Biochemist: The target is a WG repeat-containing protein from Bacteroidota.

Target sequence: MPPWTINPGMVKRLAWLSMMLMTAAAMPADKQRIISYRGRDYLTTWQVPENFIGRYQGRKGGYLLLRADGTGEYKYDVFGLAPADCPRQPITLIWGFLLDEQGKLVRRQRDYGYSYPLLLQSTGRTSFQGCRQPVMMDYLLDKGEYLHIASSDDWQKAKIQQEE

Starting minibinder: LKGVDLLDLTEDDEIKLIFLDEMDMAKANGASKEDMEKILEYFYEKIKKKYKEDHAKKLKKELKEIMEEVIKQ

Here is the predicted structure of the unmutated complex.
């Protein structure tokens, strides 16, 4: 029996290790942070697939910018419904996609793809004060081109662009 | 959407949360009941494309209840 022959047991173990590495990795602690929403604290991450990063454009001049370093900007998409007290300037923010208690990215199967909850937290001079903090935005990933923004945008009109 | 934990959201809960935000925003901006009903019909048109008729009608009814609660505030 040649000593270099790979037995079936070794192949099965290598396949198992490969599958485990592909399906469930907890986020490193230095890529996790807490974002509060409606009185609850949520564990989140900004370590996400590269196609999540970029500028999502609304129809009425609003946008969401997700930068690779976990910072960003949110400008309300003014559809004539923004209150007089809503900021017209971009809100500087940090962002994070929801993690479960094991530190794994939350992904929910939906009819049209997957949903990844997203949380935003203002960090600059302009805040959500006077307007509601944006609700959780779902990210539908059939092609990585859509983000649902809590505004007048529908699920297929949010435009996904790479950061310029 | 009282007591909803983001870790336990159903798809319908996500739609309701988005709709609640649209209703709160509309009210804060002085929208009429008619304007808010137009937003409800917009959501219903999308819901009809996604769900069977019975589910779509049930969800529309739940969204209408949310709208009416926001109007009362």
């Amino acid at each position: 029996m040649p000593p270099w022959t790979i037995n079936p047991g070794m192949v099965k173990r290598l396949a198992w290790l490969s599958m485990m590495l592909m399906t469930a990795a907890a986020m490193p602690a230095d890529k996790q942070r807490i974002i509060s929403y409606r009185g609850r604290d949520y564990l989140t991450t900004w370590q996400v697939p590269e196609n999540f990063i970029g500028r999502y454009q609304g129809r009425k001049g609003g946008y969401l910018l997700l930068r690779a370093d976990g910072t960003g900007e949110y400008k309300y998409d003014v559809f004539g419904l923004a209150p007089a007290d809503c900021p017209r300037q971009p809100i500087t923010l940090i962002w994070g996609f929801l993690l479960d208690e094991q530190g794994k990215l939350v992904r929910r199967q939906r009819d049209y793809g997957y949903s990844y909850p997203l949380l935003l937290q203002s960090t600059g001079r302009t805040s959500f004060q006077g307007c509601r903090q944006p609700v959780m935005m779902d990210y539908l990933l059939d092609k990585g081109e859509y983000l649902h923004i809590a505004s007048s945008d529908d699920w297929q009109k949010a435009k996904i662009q790479q950061e310029e | 959407l009282k007591g909803v934990d983001l870790l336990d959201l159903t798809e319908d809960d996500e739609i309701k949360l988005i709709f609640l935000d649209e209703m709160d925003m509309a009210k804060a901006n002085g929208a009429s009941k008619e304007d808010m009903e137009k937003i409800l019909e917009y959501f219903y048109e999308k819901i009809k494309k996604k769900y069977k008729e019975d589910h779509a009608k049930k969800l529309k009814k739940e969204l209408k209840e949310i709208m009416e609660e926001v109007i009362k505030q």

Structural biologist: All structures and binding effects here are predictions, not measurements, and may be mistaken.

Biochemist: Is D5N an upgrade over the starting binder?

Structural biologist: Yes, a large predicted upgrade, so this candidate becomes the parent. Loop residue 5 rests against target Arg40 as either Asp or Asn, so that contact doesn't explain the gain. The pose shifts, though. Binder Asp21 and Asp24 give up salt bridges to target Arg132, and Glu22 loses its hydrogen bond to the target's Ser152 backbone. Asp21 now meets target Tyr37, while Asp24 pairs with target Arg38, perhaps a better seating for the first helix.

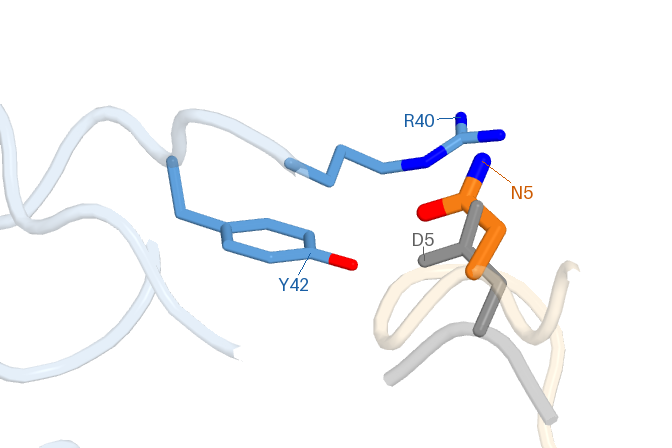
D5N near target Arg40 and Tyr42, with the old side chain gray, the new one orange and target residues blue. Each close-up shows one of several predicted models, with close polar atoms joined by dashes; a bond that most other predictions lack is treated as absent in the text.

Biochemist: In what direction, if any, would L17Y/I18F/L20F move binding?

Structural biologist: Sharply downward in the prediction, so the parent stays. In the first helix, residue 17 loses target Met137, residue 18 trades target Tyr139 and Ser151 for Met136, and residue 20 leaves target Arg38. The added rings may crowd the helix out of place, since the new Asp21 and Asp24 contacts vanish too.

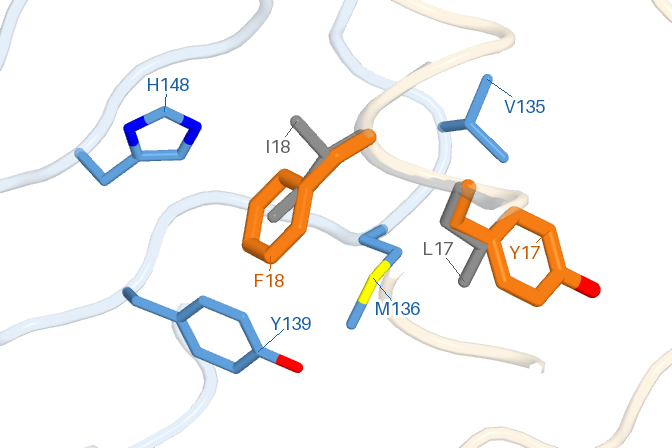
I18F and L17Y near target Val135, Met136, Tyr139 and His148, with the old binder overlaid on the new pose.

Biochemist: Suppose L6E were introduced. What would happen to binding?

Structural biologist: It would probably weaken greatly, and we keep Leu6. That loop residue nestles among target Tyr37, Tyr42, Leu98, Leu119 and Met137. Glutamate yields no reliable pose, plausibly because burying a charge in such a greasy pocket is costly.

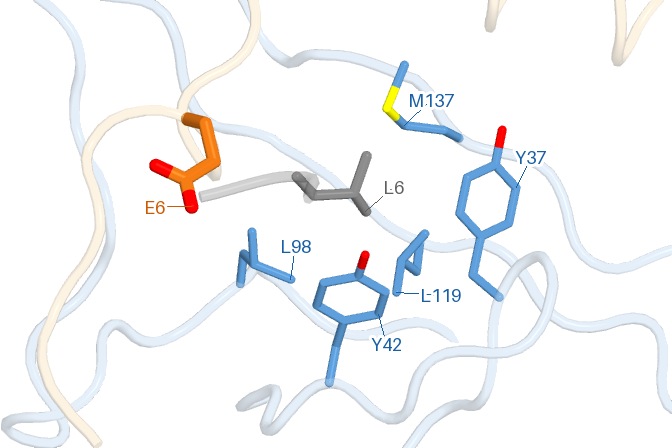
L6E overlaid on the earlier pose, among target Tyr37, Tyr42, Leu98, Leu119 and Met137.

Biochemist: Is I18M/E22Q an upgrade over the parent?

Structural biologist: Yes, it's a predicted upgrade, and both replacements carry forward. Ile18 lies against target Tyr139 and Ser151, whereas Met18 reaches Tyr139 and Ala150. Glu22 only grazes target Tyr76, but Gln22 hydrogen-bonds to it. Either methionine's flexibility or the new bond could be responsible.

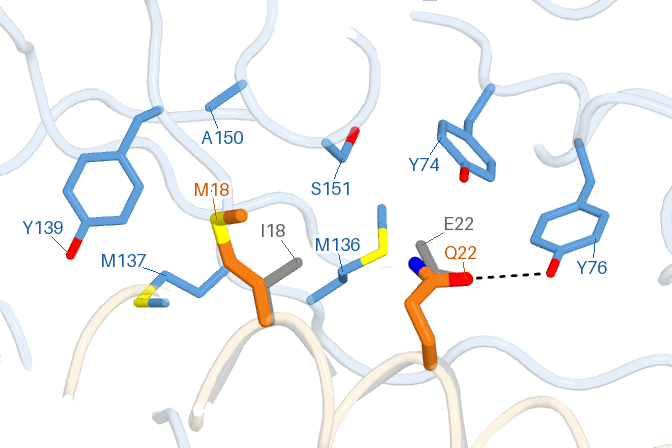
I18M/E22Q near target Tyr76, Tyr139, Ala150 and Ser151.

Biochemist: Which way, if any, would L20Y/M25Q move binding?

Structural biologist: Steeply downward, by prediction, so neither is kept. Tyr20 still leans on target Arg38, but Gln25 loses methionine's contacts with target Tyr76 and Gln133. The pose shifts, and binder Leu6 slips off target Leu98 and Met137. A nonpolar side chain may suit position 25 better, though the tyrosine could also be to blame.

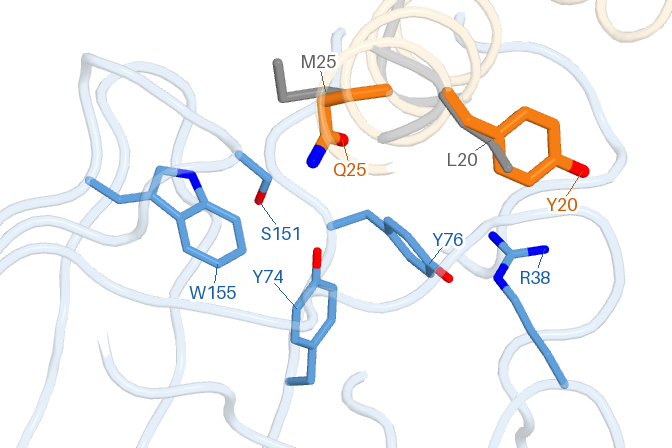
M25Q and L20Y near target Arg38, Tyr74 and Tyr76, with the old binder overlaid on the new pose.

Biochemist: Suppose we introduced L17A/N29S/A31P?

Structural biologist: Binding would probably weaken a great deal, leaving the parent in place. No dependable pose emerges. Binder Leu17 covers target Met137, and Asn29 fits against target Pro83, Cys86 and Cys131, so shortening them may leave gaps. Ala31 has no lasting contact, but proline could distort its loop.

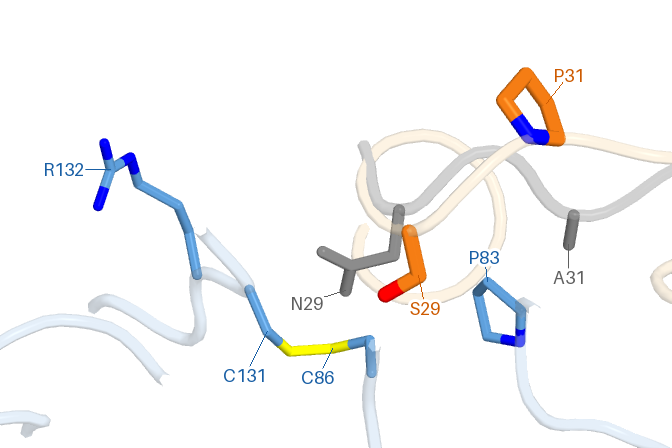
N29S and A31P overlaid on the earlier pose, near target Pro83, Cys86, Cys131 and Arg132.

Biochemist: Is L7H/E14R an upgrade?

Structural biologist: No, it's a major predicted downgrade, with no trustworthy pose, and it's dropped. Binder Glu14 forms salt bridges with target Arg108 and Arg110, so arginine would likely turn attraction into repulsion. Leu7 bonds to Arg108 through its backbone, and histidine's share of the damage is unclear.

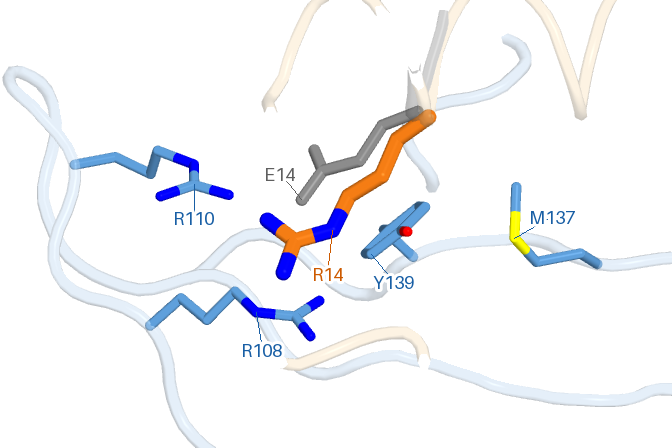
E14R overlaid on the earlier pose, near target Arg108, Arg110, Met137 and Tyr139.

Biochemist: Where would L6A/L7R/L9Y take binding?

Structural biologist: Far downward, the prediction says, so the parent stands. The complex has no convincing pose. Ala6 would leave leucine's pocket mostly empty, Arg7 brings positive charge near target Arg108, and Tyr9 adds bulk where leucine only brushes the target. Any of these could hurt.

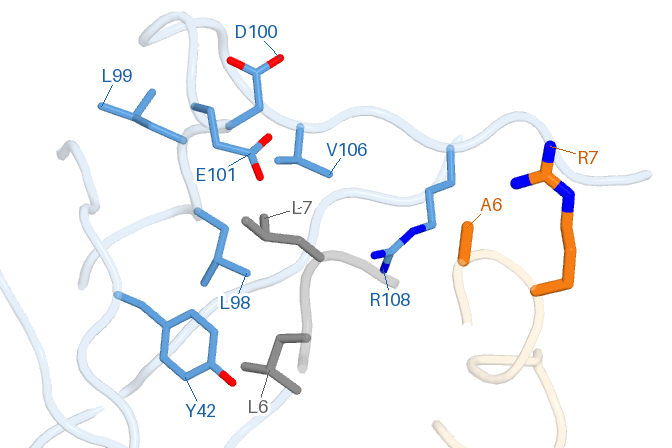
L6A and L7R overlaid on the earlier pose, near target Tyr42, Leu98, Asp100 and Arg108.

Biochemist: What would happen with M18Y alone?

Structural biologist: Binding would likely weaken severely, so Met18 stays. Methionine fits against target Tyr139 and Ala150, while tyrosine gives no credible pose. I infer that a rigid ring fits poorly here, consistent with the earlier candidate carrying Phe18.

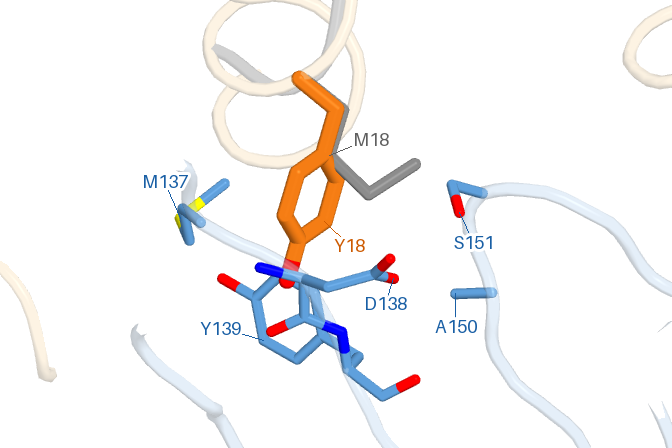
M18Y overlaid on the earlier pose, near target Met137, Tyr139, Ala150 and Ser151.

Biochemist: Is L7K/Q22K/Y42F an upgrade on the parent?

Structural biologist: No, it's a steep predicted downgrade and isn't kept. Lys7 loses the backbone hydrogen bond to target Arg108, and Lys22 loses the bond to target Tyr76. In the binder's second helix, Tyr42 rests on target Phe79, but phenylalanine merely skims target Ser151. With losses at each site, none can be singled out.

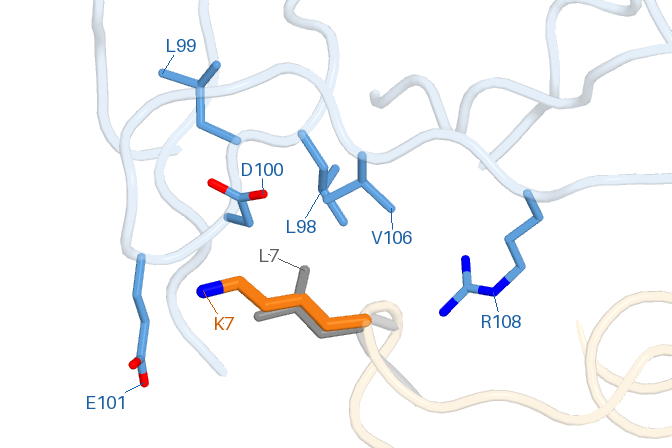
L7K near target Leu98, Leu99, Asp100 and Arg108.

Biochemist: In what direction would L9F move binding?

Structural biologist: Strongly downward, as modelled, and the parent is unchanged. Binder Leu9 makes only glancing contact with target Arg108, Met137 and Tyr139, yet phenylalanine leaves no reliable pose. Those contacts explain little, though the loop may lack room for a ring.

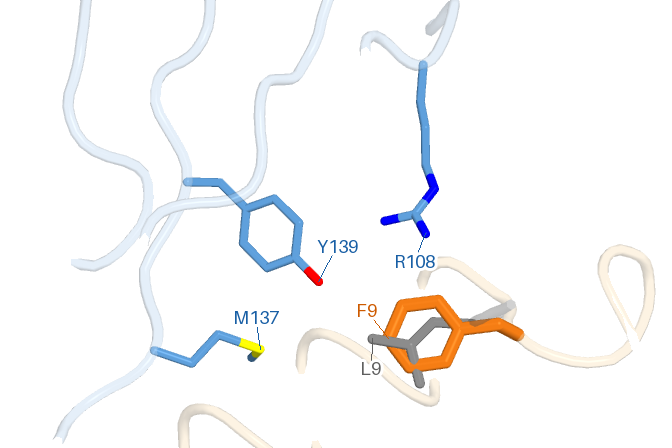
L9F overlaid on the earlier pose, near target Arg108, Met137 and Tyr139.

Biochemist: Suppose the binder carried D8K/M25V?

Structural biologist: It would probably bind far more weakly, so both are discarded. The pose becomes uncertain. Binder Asp8 lies at the edge of target Arg108, which may repel lysine. Valine is shorter than Met25 and less suited to a helix, so it may not reach target Tyr76 and Gln133.

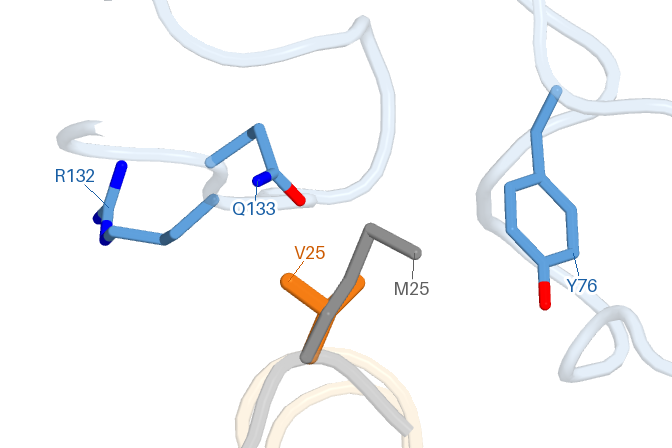
M25V overlaid on the earlier pose, near target Tyr76, Arg132 and Gln133.

Biochemist: Is L6Y/L17Y/D35N an upgrade?

Structural biologist: No, a large downgrade is predicted, and the parent remains. Tyr6 keeps the backbone bonds to target Tyr42 and Arg108 but loses leucine's contacts with Tyr37, Leu98 and Leu119. Tyr17 leaves target Met137, and residue 35 loses a faint touch on target Gly80 and Leu81. Binder Gly3 gains a backbone bond to target Arg40, which apparently can't offset the poorer hydrophobic fit.

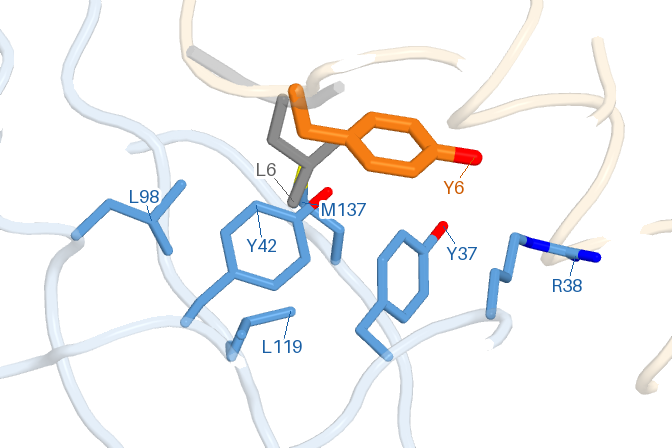
L6Y near target Tyr37, Tyr42, Leu98, Leu119 and Met137.

Biochemist: Which way would L20M move binding?

Structural biologist: Downward in the prediction, though not drastically, so Leu20 stays. Both side chains lie against target Arg38, and the Gly3 bond appears again. The contacts don't account for the decline.

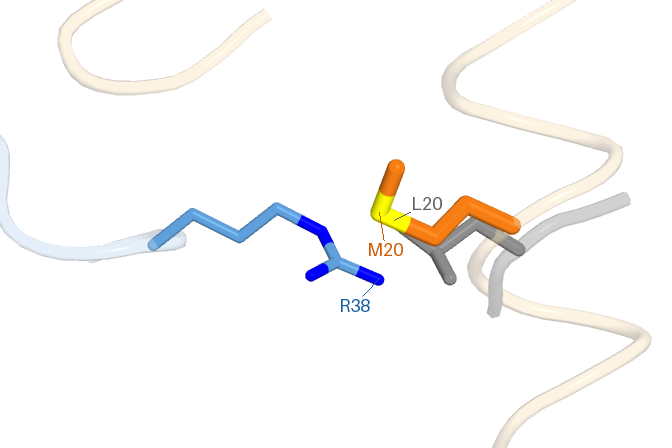
L20M beside target Arg38.

Biochemist: What if L7D/L20W/A26L were introduced?

Structural biologist: Binding would probably fall a long way, so we keep the parent. No dependable pose is found. Asp7 would put negative charge near target Asp100 and Glu101, and Trp20 may be too bulky beside target Arg38. Binder Ala26 has no persistent target contact, so leucine's role is unclear.

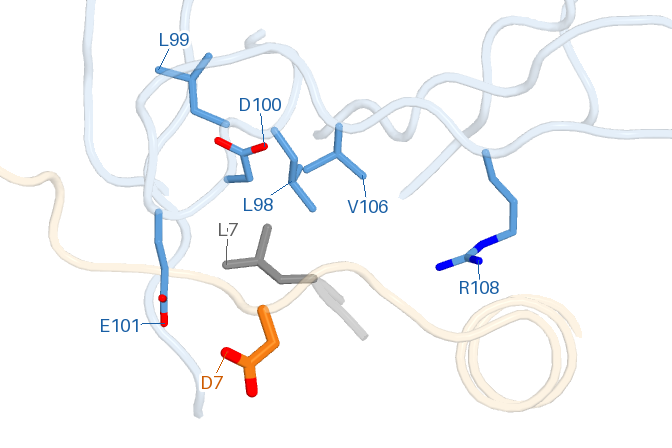
L7D near target Leu98, Asp100, Glu101 and Arg108.

Biochemist: Is L9A/D35N/K46L an upgrade over the parent?

Structural biologist: Yes, it's predicted to be an upgrade, and it becomes the parent. All these positions are peripheral. Ala9 skims target Arg108 and Arg110, Asn35 has no lasting contact, and residue 46 trades a light touch on target Asp153 for one on Ala150. Elsewhere, binder Gly3 bonds to target Arg40, Leu7 meets target Asp100, and Glu14 meets target Met137. Binder Leu6 loses target Leu98, however, and Glu11 loses its salt bridge to target Arg110. A smaller residue 9 may let the loop settle, but no replacement is tested alone.

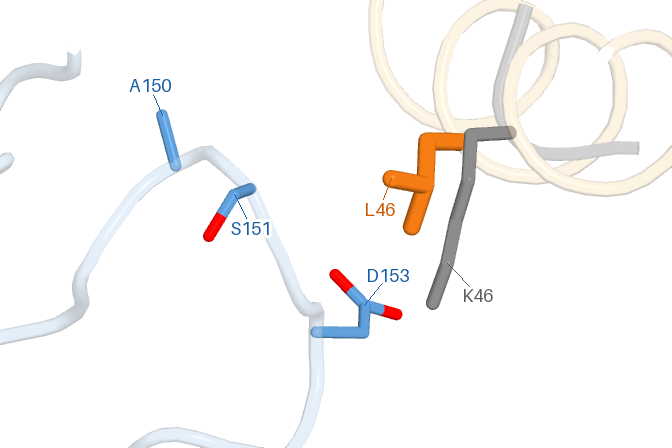
K46L near target Ala150, Ser151 and Asp153.

Biochemist: In what direction would I15A/L17I/N35M move binding?

Structural biologist: A long way downward, by prediction, so none is kept. Ala15 loses a slight contact with target Tyr139, and Ile17 swaps target Met137 for Tyr37. Met35 gains target Gly80 and Leu81, but binder Glu14 loses target Tyr139 and binder Lys49 comes close to the like-charged target Arg59. Loosening the first helix's fit may outweigh the added contact.

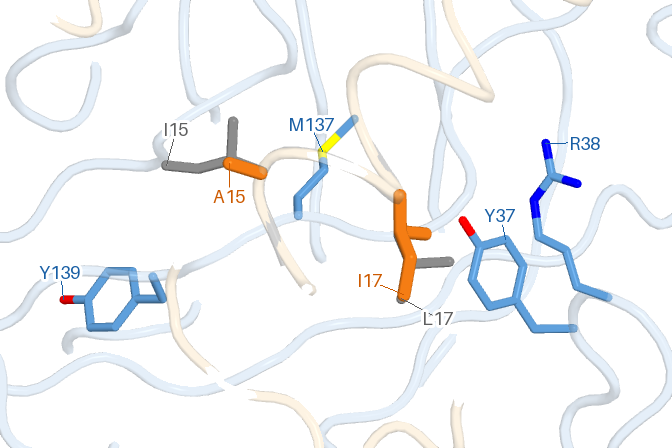
L17I and I15A near target Tyr37, Arg38, Met137 and Tyr139.

Biochemist: Suppose A9Q/E11W/M18V were introduced. What then?

Structural biologist: Binding would probably weaken greatly, with no reliable pose, and the parent stays. Binder Met18 now spans target Met137, Asp138, Tyr139, Ala150 and Ser151, probably too far for valine. Trp11 removes an acid beside target Arg110, and Gln9 restores bulk to the loop, so the blame may be shared.

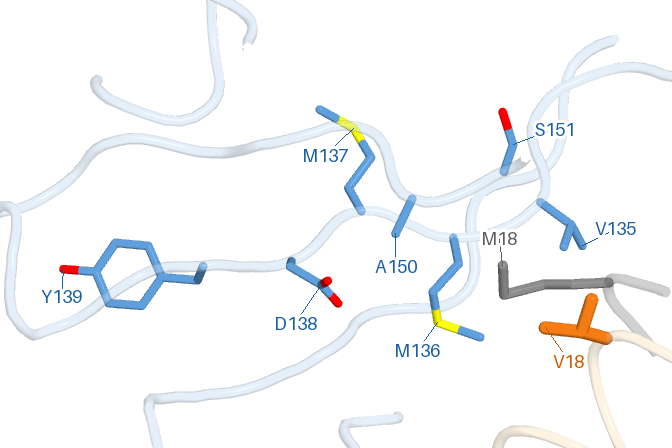
M18V overlaid on the earlier pose, near target Met137, Asp138, Tyr139, Ala150 and Ser151.

Biochemist: Which design comes out best?

Structural biologist: The one carrying D5N/L9A/I18M/E22Q/D35N/K46L. It has a confidently modelled interface and is predicted to bind far better than the start.

Final sequence: LKGVNLLDATEDDEIKLMFLDQMDMAKANGASKENMEKILEYFYELIKKKYKEDHAKKLKKELKEIMEEVIKQ

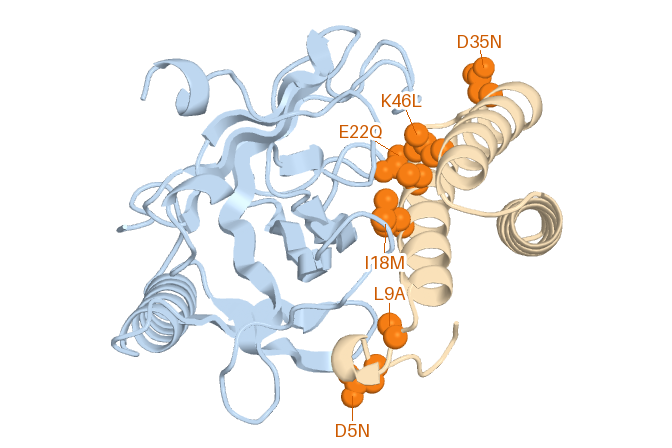
The final complex, with the target pale blue, the binder pale orange and side chains that differ from the start as orange spheres.

Biochemist: What does this target want from a binder?

Structural biologist: In the binder's opening loop, the predictions favor Asn5 beside target Arg40, Leu6 in the hydrophobic pocket, and leucine at 7, with the backbone bonding to target Tyr42 and Arg108.

Along the first helix, they favor acids facing the target's arginines: Glu14 for Arg108 and Arg110, and Asp21 and Asp24 for Arg38. Between these, they favor nonaromatic hydrophobic residues, with Leu17 on target Met137, Met18 by target Tyr139, and Leu20 on Arg38. Binder Met25 and Asn29 extend the interface, and the second helix sets Ile39 on target Leu81 and Tyr42 on target Phe79.

They disfavor charge at binder position 6 and aromatic rings at 9 and 18. More tentatively, since those replacements come in groups, they disfavor positive charge near target Arg108, rings at 6, 17 and 20, and shorter side chains at 6, 17, 18 and 25.